The target was a LytTR family DNA-binding domain-containing protein from Pseudomonas.

Target sequence: MQILVIKAEEHYVRITTSRGEELVLYRFSNALADVAEEDGSRVHRSYWVRRCAVVSRRTHGKNMELLMSNGVVVPVSRCYHELVNKMVRVQG

Starting minibinder sequence: MSLEELFREQREAMAEFEKYAKKPSKKDLKEMARIFERLYRLGASRSALLRVRLIKMLRKLSPEQRKEMEEFIPTKAAKRFYEELLKRI

The predicted pose of the binder on its target:
């Protein structure tokens, strides 16, 4: 069971895994600390993604989005564009 | 037990486990095994975040300490979950 996406939702985090999805009463900042050693990154104020779960990156004007292996589309905040570009390039 | 109570119990047990994992004595390993059993009963095997946190703490233990702790885990079911986590170390 591997965490693919963490999304902040008010007082909860939504965690998408290889086996499904769970909603946990937990702070996003604490979840980010928990996964700090995992091979992934925060890409938006409300999203963390696992690097190997990124299928493709899409850029349209100033906007960037990631398609995840579970079909979720994740927005990328502008301050994370360079980091995401490097992350996707290494993965291929 | 309500979902909010479940999350609180999990947080408290996990924090206690993490406190012991820093530099555990032999007596502490026995207590950690009891807390691990409690986390298993609270559904840690179904929690991706608790699995990640448990693996991080178990990595701080020596192989000898992990084996000694396993011997103190009360139930076979919790031992099986423990062994599953060890495969990720």
């Amino acid at each position: 069971m591997q965490i693919l996406v963490i999304k902040a939702e008010e007082h909860y985090v939504r965690i998408t895994t290889s086996r499904g999805e769970e909603l946990v009463l937990y702070r996003f900042s604490n979840a980010l600390a928990d996964v700090a050693e995992e091979d992934g990154s925060r890409v938006h104020r409300s999203y963390w993604v696992r690097r190997c779960a990124v299928v493709s990156r899409r850029t349209h004007g100033k906007n960037m989005e990631l398609l995840m292996s579970n079909g979720v589309v994740v927005p990328v905040s502008r301050c994370y564009h360079e980091l995401v570009n490097k992350m996707v390039r290494v993965q291929g | 037990m309500s979902l909010e109570e479940l999350f609180r119990e999990q947080r408290e047990a996990m924090a206690e486990f993490e406190k012991y994992a820093k530099k555990p004595s032999k007596k502490d390993l026995k207590e950690m095994a009891r807390i691990f059993e409690r986390l298993y009963r609270l559904g840690a095997s179904r929690s991706a975040l608790l699995r990640v946190r448990l693996i991080k703490m178990l990595r701080k233990l020596s192989p000898e300490q992990r084996k000694e702790m396993e011997e103190f885990i009360p139930t076979k079911a919790a031992k099986r979950f423990y062994e599953e986590l060890l495969k990720r170390i």

Every structure and binding effect described here was computed, not measured.

The first design carried F7I/R46N/L49W. The binder's Phe7, in helix 1, had rested on target Val24 and Leu25, its loop residue Arg46 had grazed Met1 and Glu22, and its Leu49, in helix 3, had lain against Ile15, Tyr26 and Asp34. According to the prediction, these edits made the binder far worse at holding the target. No reliable bound arrangement emerged. Tryptophan may have been too bulky, though no edit was tested alone.

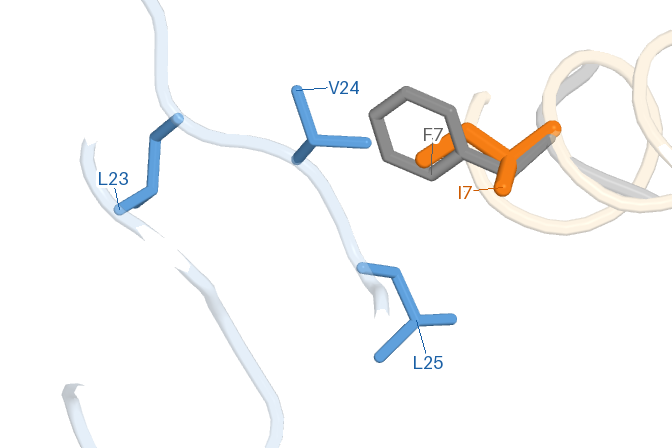
F7I is overlaid on the earlier pose beside target Leu23, Val24 and Leu25, with the old side chain gray, the new one orange and target residues blue. Throughout, dashed lines are the polar contacts of just the one model drawn; some don't hold up in repeat predictions, and the text doesn't count them.

In E4M/A48L/R51Q, binder Glu4 had lacked a steady partner and Arg51 had brushed target Met1. Ala48, in helix 3, had nestled against target Met1 and Ile3 while its backbone hydrogen-bonded to Glu22. Predicted binding worsened greatly relative to the start, leaving the binder's placement uncertain. Leucine perhaps prevented the close approach that a backbone hydrogen bond requires.

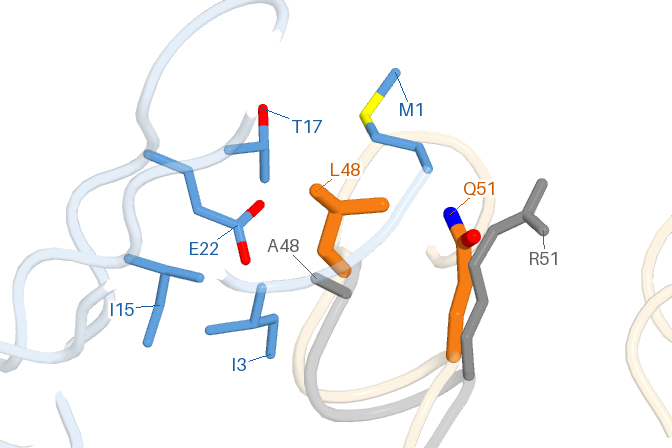
A48L/R51Q is shown with target Met1, Ile3, Ile15, Thr17 and Glu22.

F7Y added a hydroxyl to the binder ring lying on target Val24 and Leu25. In its presence, modelled binding appeared essentially unaffected, and the start remained the running best. Tyr7 kept both contacts and hydrogen-bonded to the backbone of target Leu23, a gain possibly offset by the cost of shedding water.

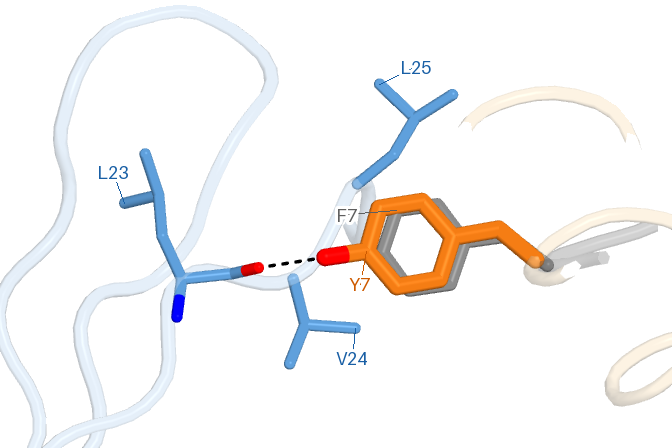
F7Y is shown with target Leu23, Val24 and Leu25.

Next came R11H/S47N/R53G/K56A. Binder Arg11 and Ser47 had skimmed target Leu25 and Glu22, respectively. In helix 3, Arg53 had hydrogen-bonded to target Tyr26 and formed a salt bridge with Asp34, while Lys56 had bonded to the target backbone at Ala33 and Asp34. The computed interface was plausibly far less stable, with no dependable geometry. Losing two polar anchors was a likely cause, and glycine could also have loosened the helix.

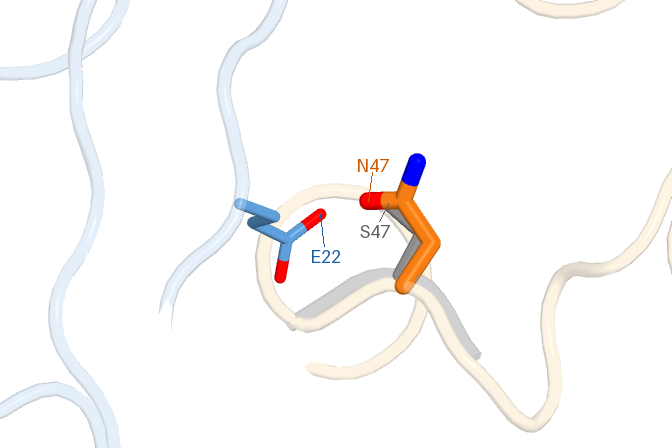
S47N is overlaid on the earlier pose beside target Glu22.

S45T/V52F/R53K changed that same arginine, along with binder Ser45, lightly touching target Met1, and Val52, lightly touching target Ile3, Asp34 and Glu38. Predicted binding remained comparable, and the edits were not kept. Lys53 preserved the arginine's bonds, suggesting that either positive side chain could serve. Phe52 pressed against target Ile3, Asp34, Val35 and Glu38, and helix 1 gained contacts. Perhaps offsetting this, binder Ala48 lost target Ile3 and Lys56 lost its bond to target Ala33.

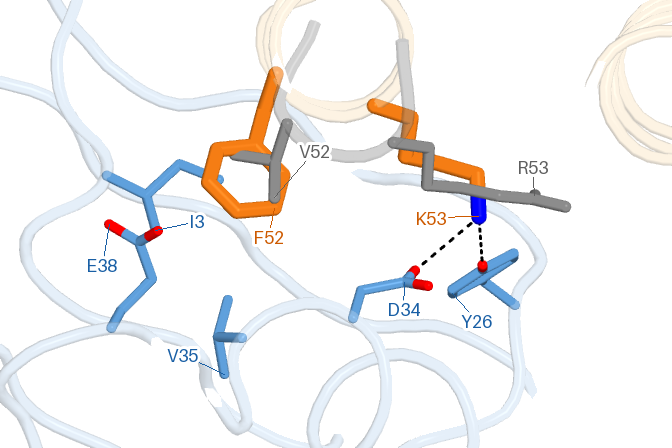
V52F/R53K is shown with target Ile3, Tyr26, Asp34, Val35 and Glu38.

R11E reversed a charge in helix 1, where Arg11 had scarcely reached target Leu25. The prediction made this binder far better at holding the target, and it became the running best. Glu11 only grazed target Tyr26, while binder Val52 settled onto target Ile3. These small contact changes did not explain so large a gain.

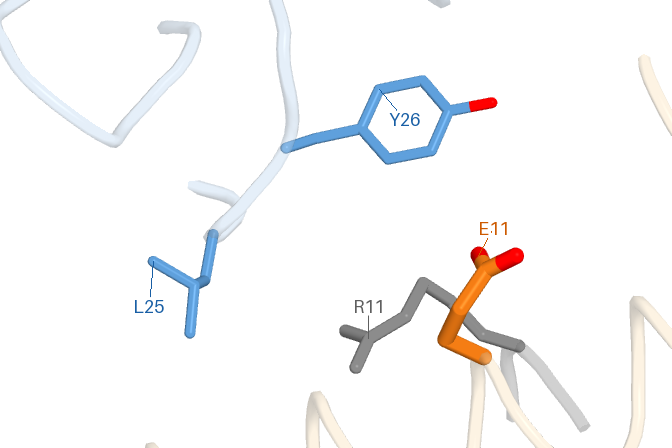
R11E is shown with target Leu25 and Tyr26.

With Glu11 carried forward, R88Q neutralized a helix 5 residue that had no regular target partner. Computed binding held about level, and the edit was left behind. Gln88 found no partner either, which probably explained the indifference.

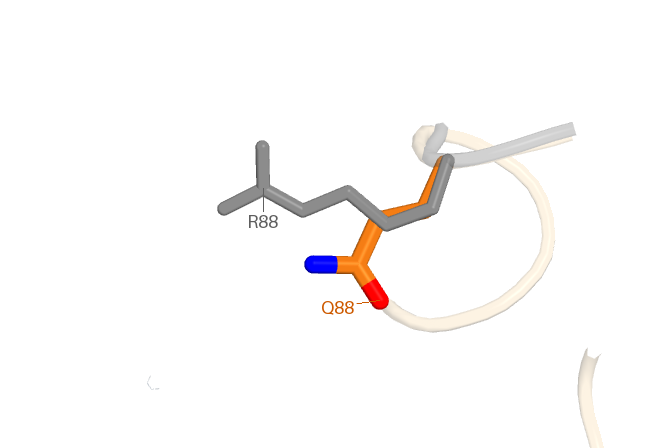
R88Q is shown with no target residue near enough to draw.

F7Y/S45D/R53K/K56F altered the binder's ring on target Val24 and Leu25, its serine near Met1, its arginine on Tyr26 and Asp34, and its lysine bonded to Ala33. With these edits, predicted binding appeared greatly diminished, and no trustworthy complex formed. F7Y and R53K had been tolerated earlier, so suspicion fell on the other edits, both of which made the binder more negative near an acidic surface.

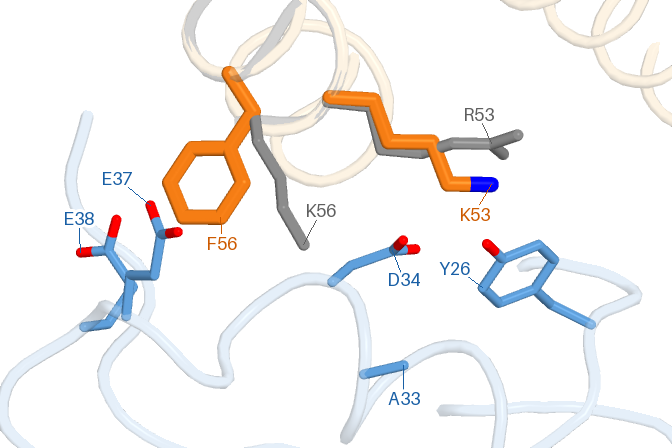
R53K/K56F is overlaid on the earlier pose beside target Tyr26, Ala33, Asp34, Glu37 and Glu38.

F7R/V52F/R53L/K56R replaced the same ring, arginine and lysine, plus binder Val52, which lay on target Ile3. The modelled interface was plausibly much less stable, and its contacts could not be assigned. Leucine could supply neither the hydrogen bond to target Tyr26 nor the salt bridge to Asp34, one possible cause among several.

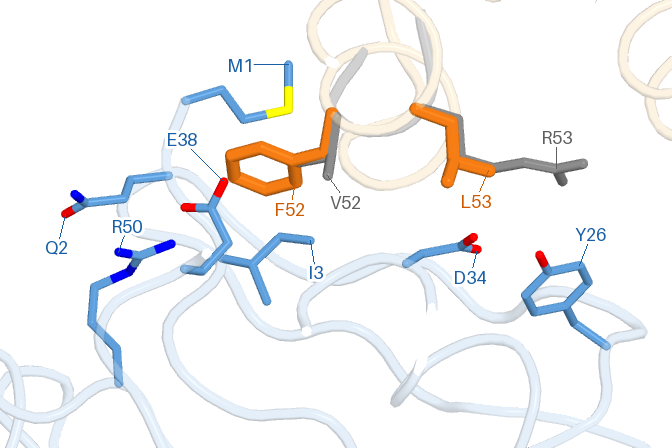
V52F/R53L is overlaid on the earlier pose beside target Met1, Gln2, Ile3, Tyr26, Asp34, Glu38 and Arg50.

In F7Q/V52A/L54I, binder Phe7 had covered target Val24 and Leu25, Val52 had met target Ile3, and Leu54 had made no lasting contact. Predicted binding deteriorated. Gln7 hydrogen-bonded to the backbone of target Leu23, and binder Lys56 gained a salt bridge to Asp34. However, the ring's packing vanished, and binder Ala48 and Ala52 both had less hold on target Ile3. Lost hydrophobic contact may have outweighed the polar gains.

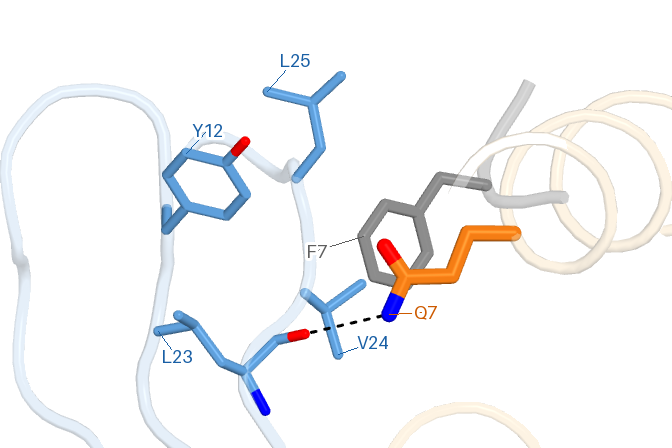
F7Q is shown with target Tyr12, Leu23, Val24 and Leu25.

E4R/S47N/A48Y/L49F followed. Binder Glu4 had brushed target Tyr12, Ser47 and the Ala48 backbone had hydrogen-bonded to target Glu22, Ala48 had touched target Met1 and Ile3, and Leu49 had leaned on target Tyr26. By the prediction, the binder became far worse at holding the target. It had no well-defined position, perhaps because two aromatic rings crowded the start of helix 3.

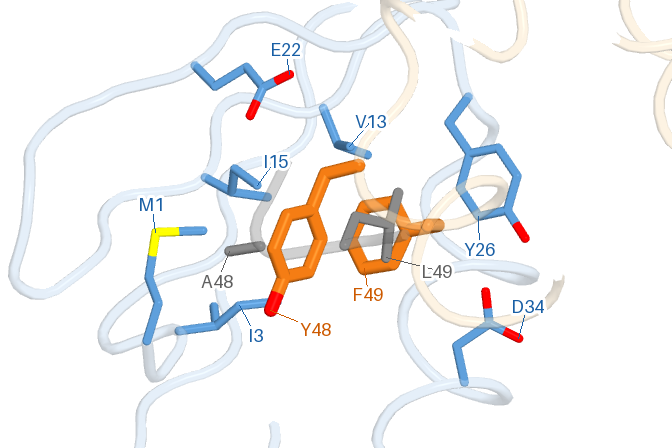
A48Y/L49F is shown with target Met1, Ile3, Val13, Ile15, Glu22, Tyr26 and Asp34.

A48G/L49F/V52E/K56E changed that alanine and leucine again, together with binder Val52 on target Ile3 and Lys56 on target Ala33. Computed binding worsened sharply, without a credible docked structure. The new glutamates may have been repelled by target Asp34, Glu37 and Glu38.

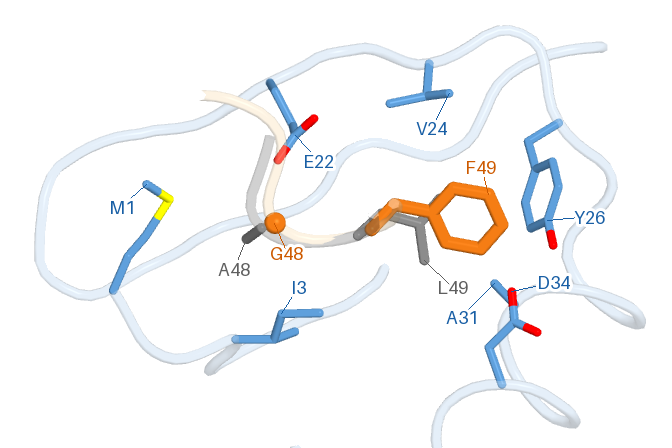
A48G/L49F is overlaid on the earlier pose beside target Met1, Ile3, Glu22, Val24, Tyr26, Ala31 and Asp34.

D28N/E31K/M32A/V52A altered three helix 2 residues without steady target contacts and shortened the binder valine on target Ile3. In its presence, modelled binding appeared severely diminished. No reliable contacts were available to explain this, although the helix 2 edits might have disturbed the binder's own fold.

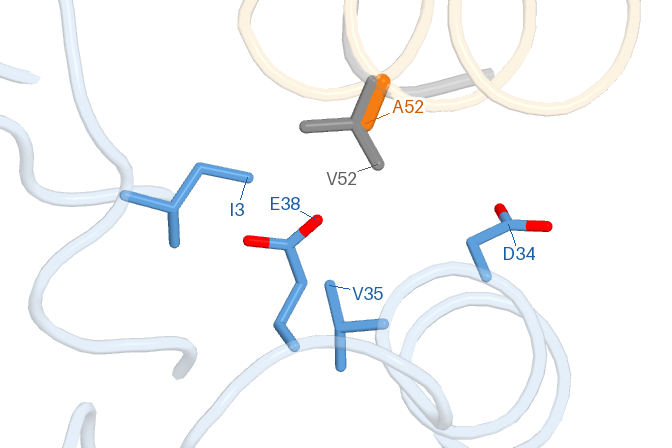
V52A is overlaid on the earlier pose beside target Ile3, Asp34, Val35 and Glu38.

In F7Q/S45P/R51N/I89V, binder Phe7 had rested on target Val24 and Leu25, Ser45 had grazed target Met1, Arg51 had packed against that methionine, and Ile89 had lacked a partner. The predicted interface was plausibly more stable, and all four edits joined the running best. Gln7 hydrogen-bonded to the target backbone at Leu23 and Leu25 while still touching Val24. Pro45 stayed near target Met1, and Asn51 let go of it. An amide can both donate and accept hydrogen bonds, which may have suited this target strand, and proline may have stiffened the loop. Neither edit was isolated.

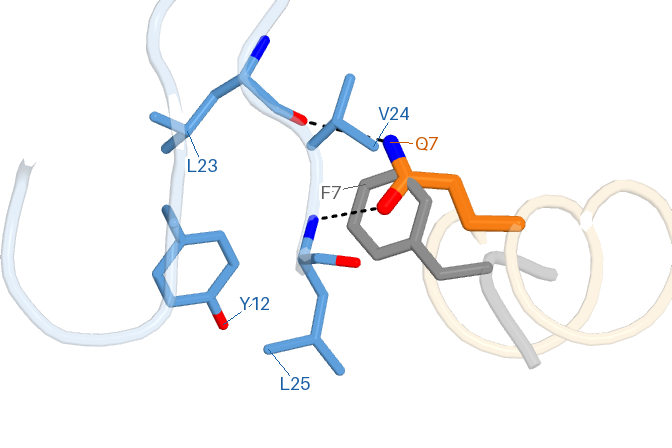
F7Q is shown beside target Tyr12, Leu23, Val24 and Leu25.

M32L/V52A/K76E changed two binder residues without steady contacts, in helices 2 and 5, and Val52, which by then lay against target Ile3, Val35 and Glu38. Predicted binding improved, making this the running best. Ala52 touched the target only lightly, but binder Leu49 gained target Ile15, Lys56 formed a salt bridge with target Asp34 in place of its Ala33 bond, and Arg59 reached target Glu37. Binder Ala48 lost target Ile3. A smaller side chain may have let helix 3 reseat, but V52A had also appeared in two poorer designs, so any benefit probably depended on its company.

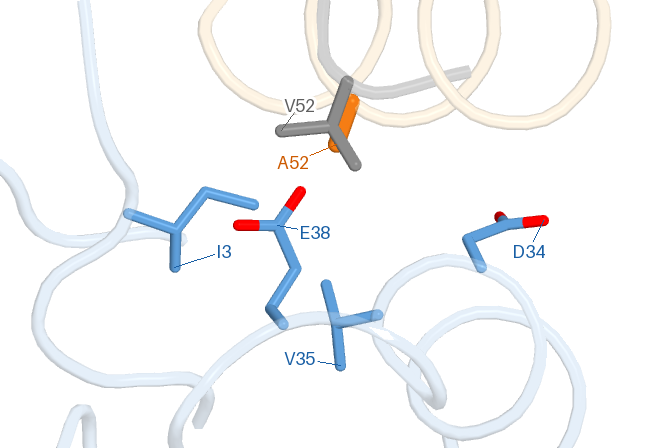
V52A is shown with target Ile3, Asp34, Val35 and Glu38.

Before Q7Y/N51W/R53E/R88W, binder Gln7 had engaged target Leu23 and Val24, Asn51 had skimmed target Met1, and Arg53 had held target Tyr26 and Asp34. Binder Arg88 had by now joined the interface, bonding to the target's Met1 backbone, touching Gln2 and pairing with Glu38, though close to the like-charged Arg50. According to the prediction, the edits left the binder far worse at holding the target, with no settled placement. Glu53 probably repelled target Asp34, and tryptophan could not replace a salt bridge.

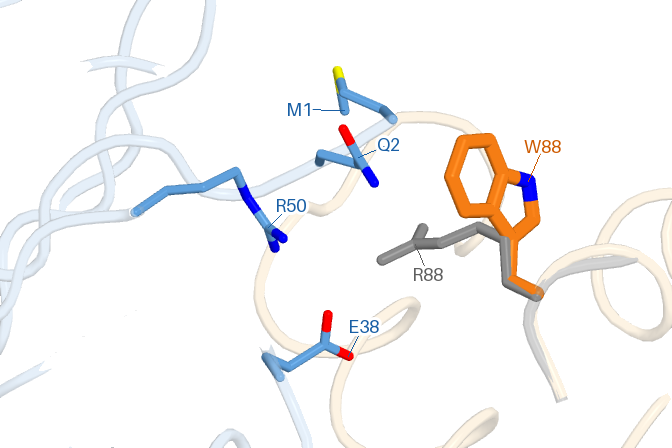
R88W is overlaid on the earlier pose beside target Met1, Gln2, Glu38 and Arg50.

Q7F/A48G/R59H/R88E replaced the binder's glutamine on target Leu23 and Val24, its alanine on Met1 and Glu22, and its arginines paired with Glu37 and Glu38. Computed binding worsened greatly, and the binder docked differently. Phe7 moved onto target Met1, Ile3 and Ile15, Gly48 just reached target Glu21, and His59 and Glu88 had no steady partners. Losing both salt bridges may have released the earlier arrangement.

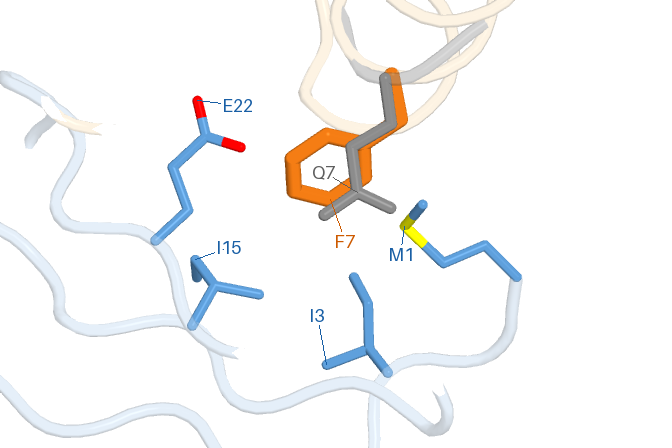
Q7F is shown beside target Met1, Ile3, Ile15 and Glu22, with the old binder overlaid on the new pose.

The best design overall carried F7Q/R11E/M32L/S45P/R51N/V52A/K76E/I89V. It had a confidently modelled interface and was predicted to bind far better than the start.

Final sequence: MSLEELQREQEEAMAEFEKYAKKPSKKDLKELARIFERLYRLGAPRSALLNARLIKMLRKLSPEQRKEMEEFIPTEAAKRFYEELLKRV

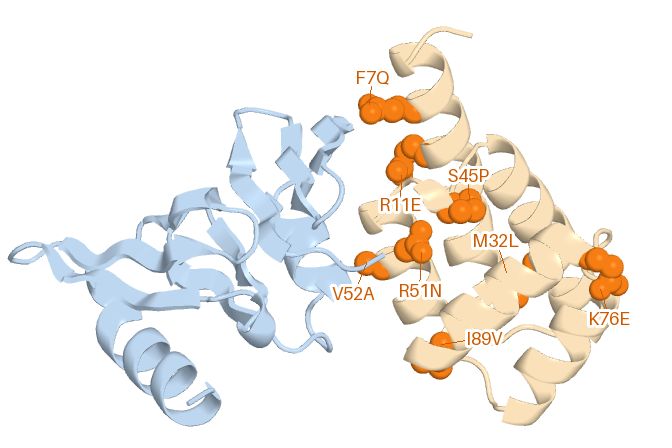
The final complex is shown with the target pale blue, the binder pale orange and side chains that differ from the start as orange spheres.

The predictions favored a binder that held this target mainly through helix 3. At its start, binder Ser47 and the backbones of Ala48 and Leu49 hydrogen-bonded to target Glu22, with the small alanine against target Met1 and the leucine on Ile15, Val24 and Tyr26. Positive side chains met the target's acidic patch: arginine, or possibly lysine, at binder position 53 for Tyr26 and Asp34, Lys56 for Asp34, Arg59 for Glu37 and, from helix 5, Arg88 for Glu38. Binder position 7 could meet the target strand around Val24 with an aromatic ring or, in suitable company, glutamine, and the preferred size at position 52 also depended on context. Glutamate at binder position 11 gave the only gain traceable to a single edit, for reasons the contacts left unclear.

The predictions disfavored designs with bulky residues or glycine at binder position 48, aromatic rings at 49, or lost positive charge at 53 and 56, and likewise at 59 and 88 once those were engaged. These warnings came from combined edits, so each remained an inference.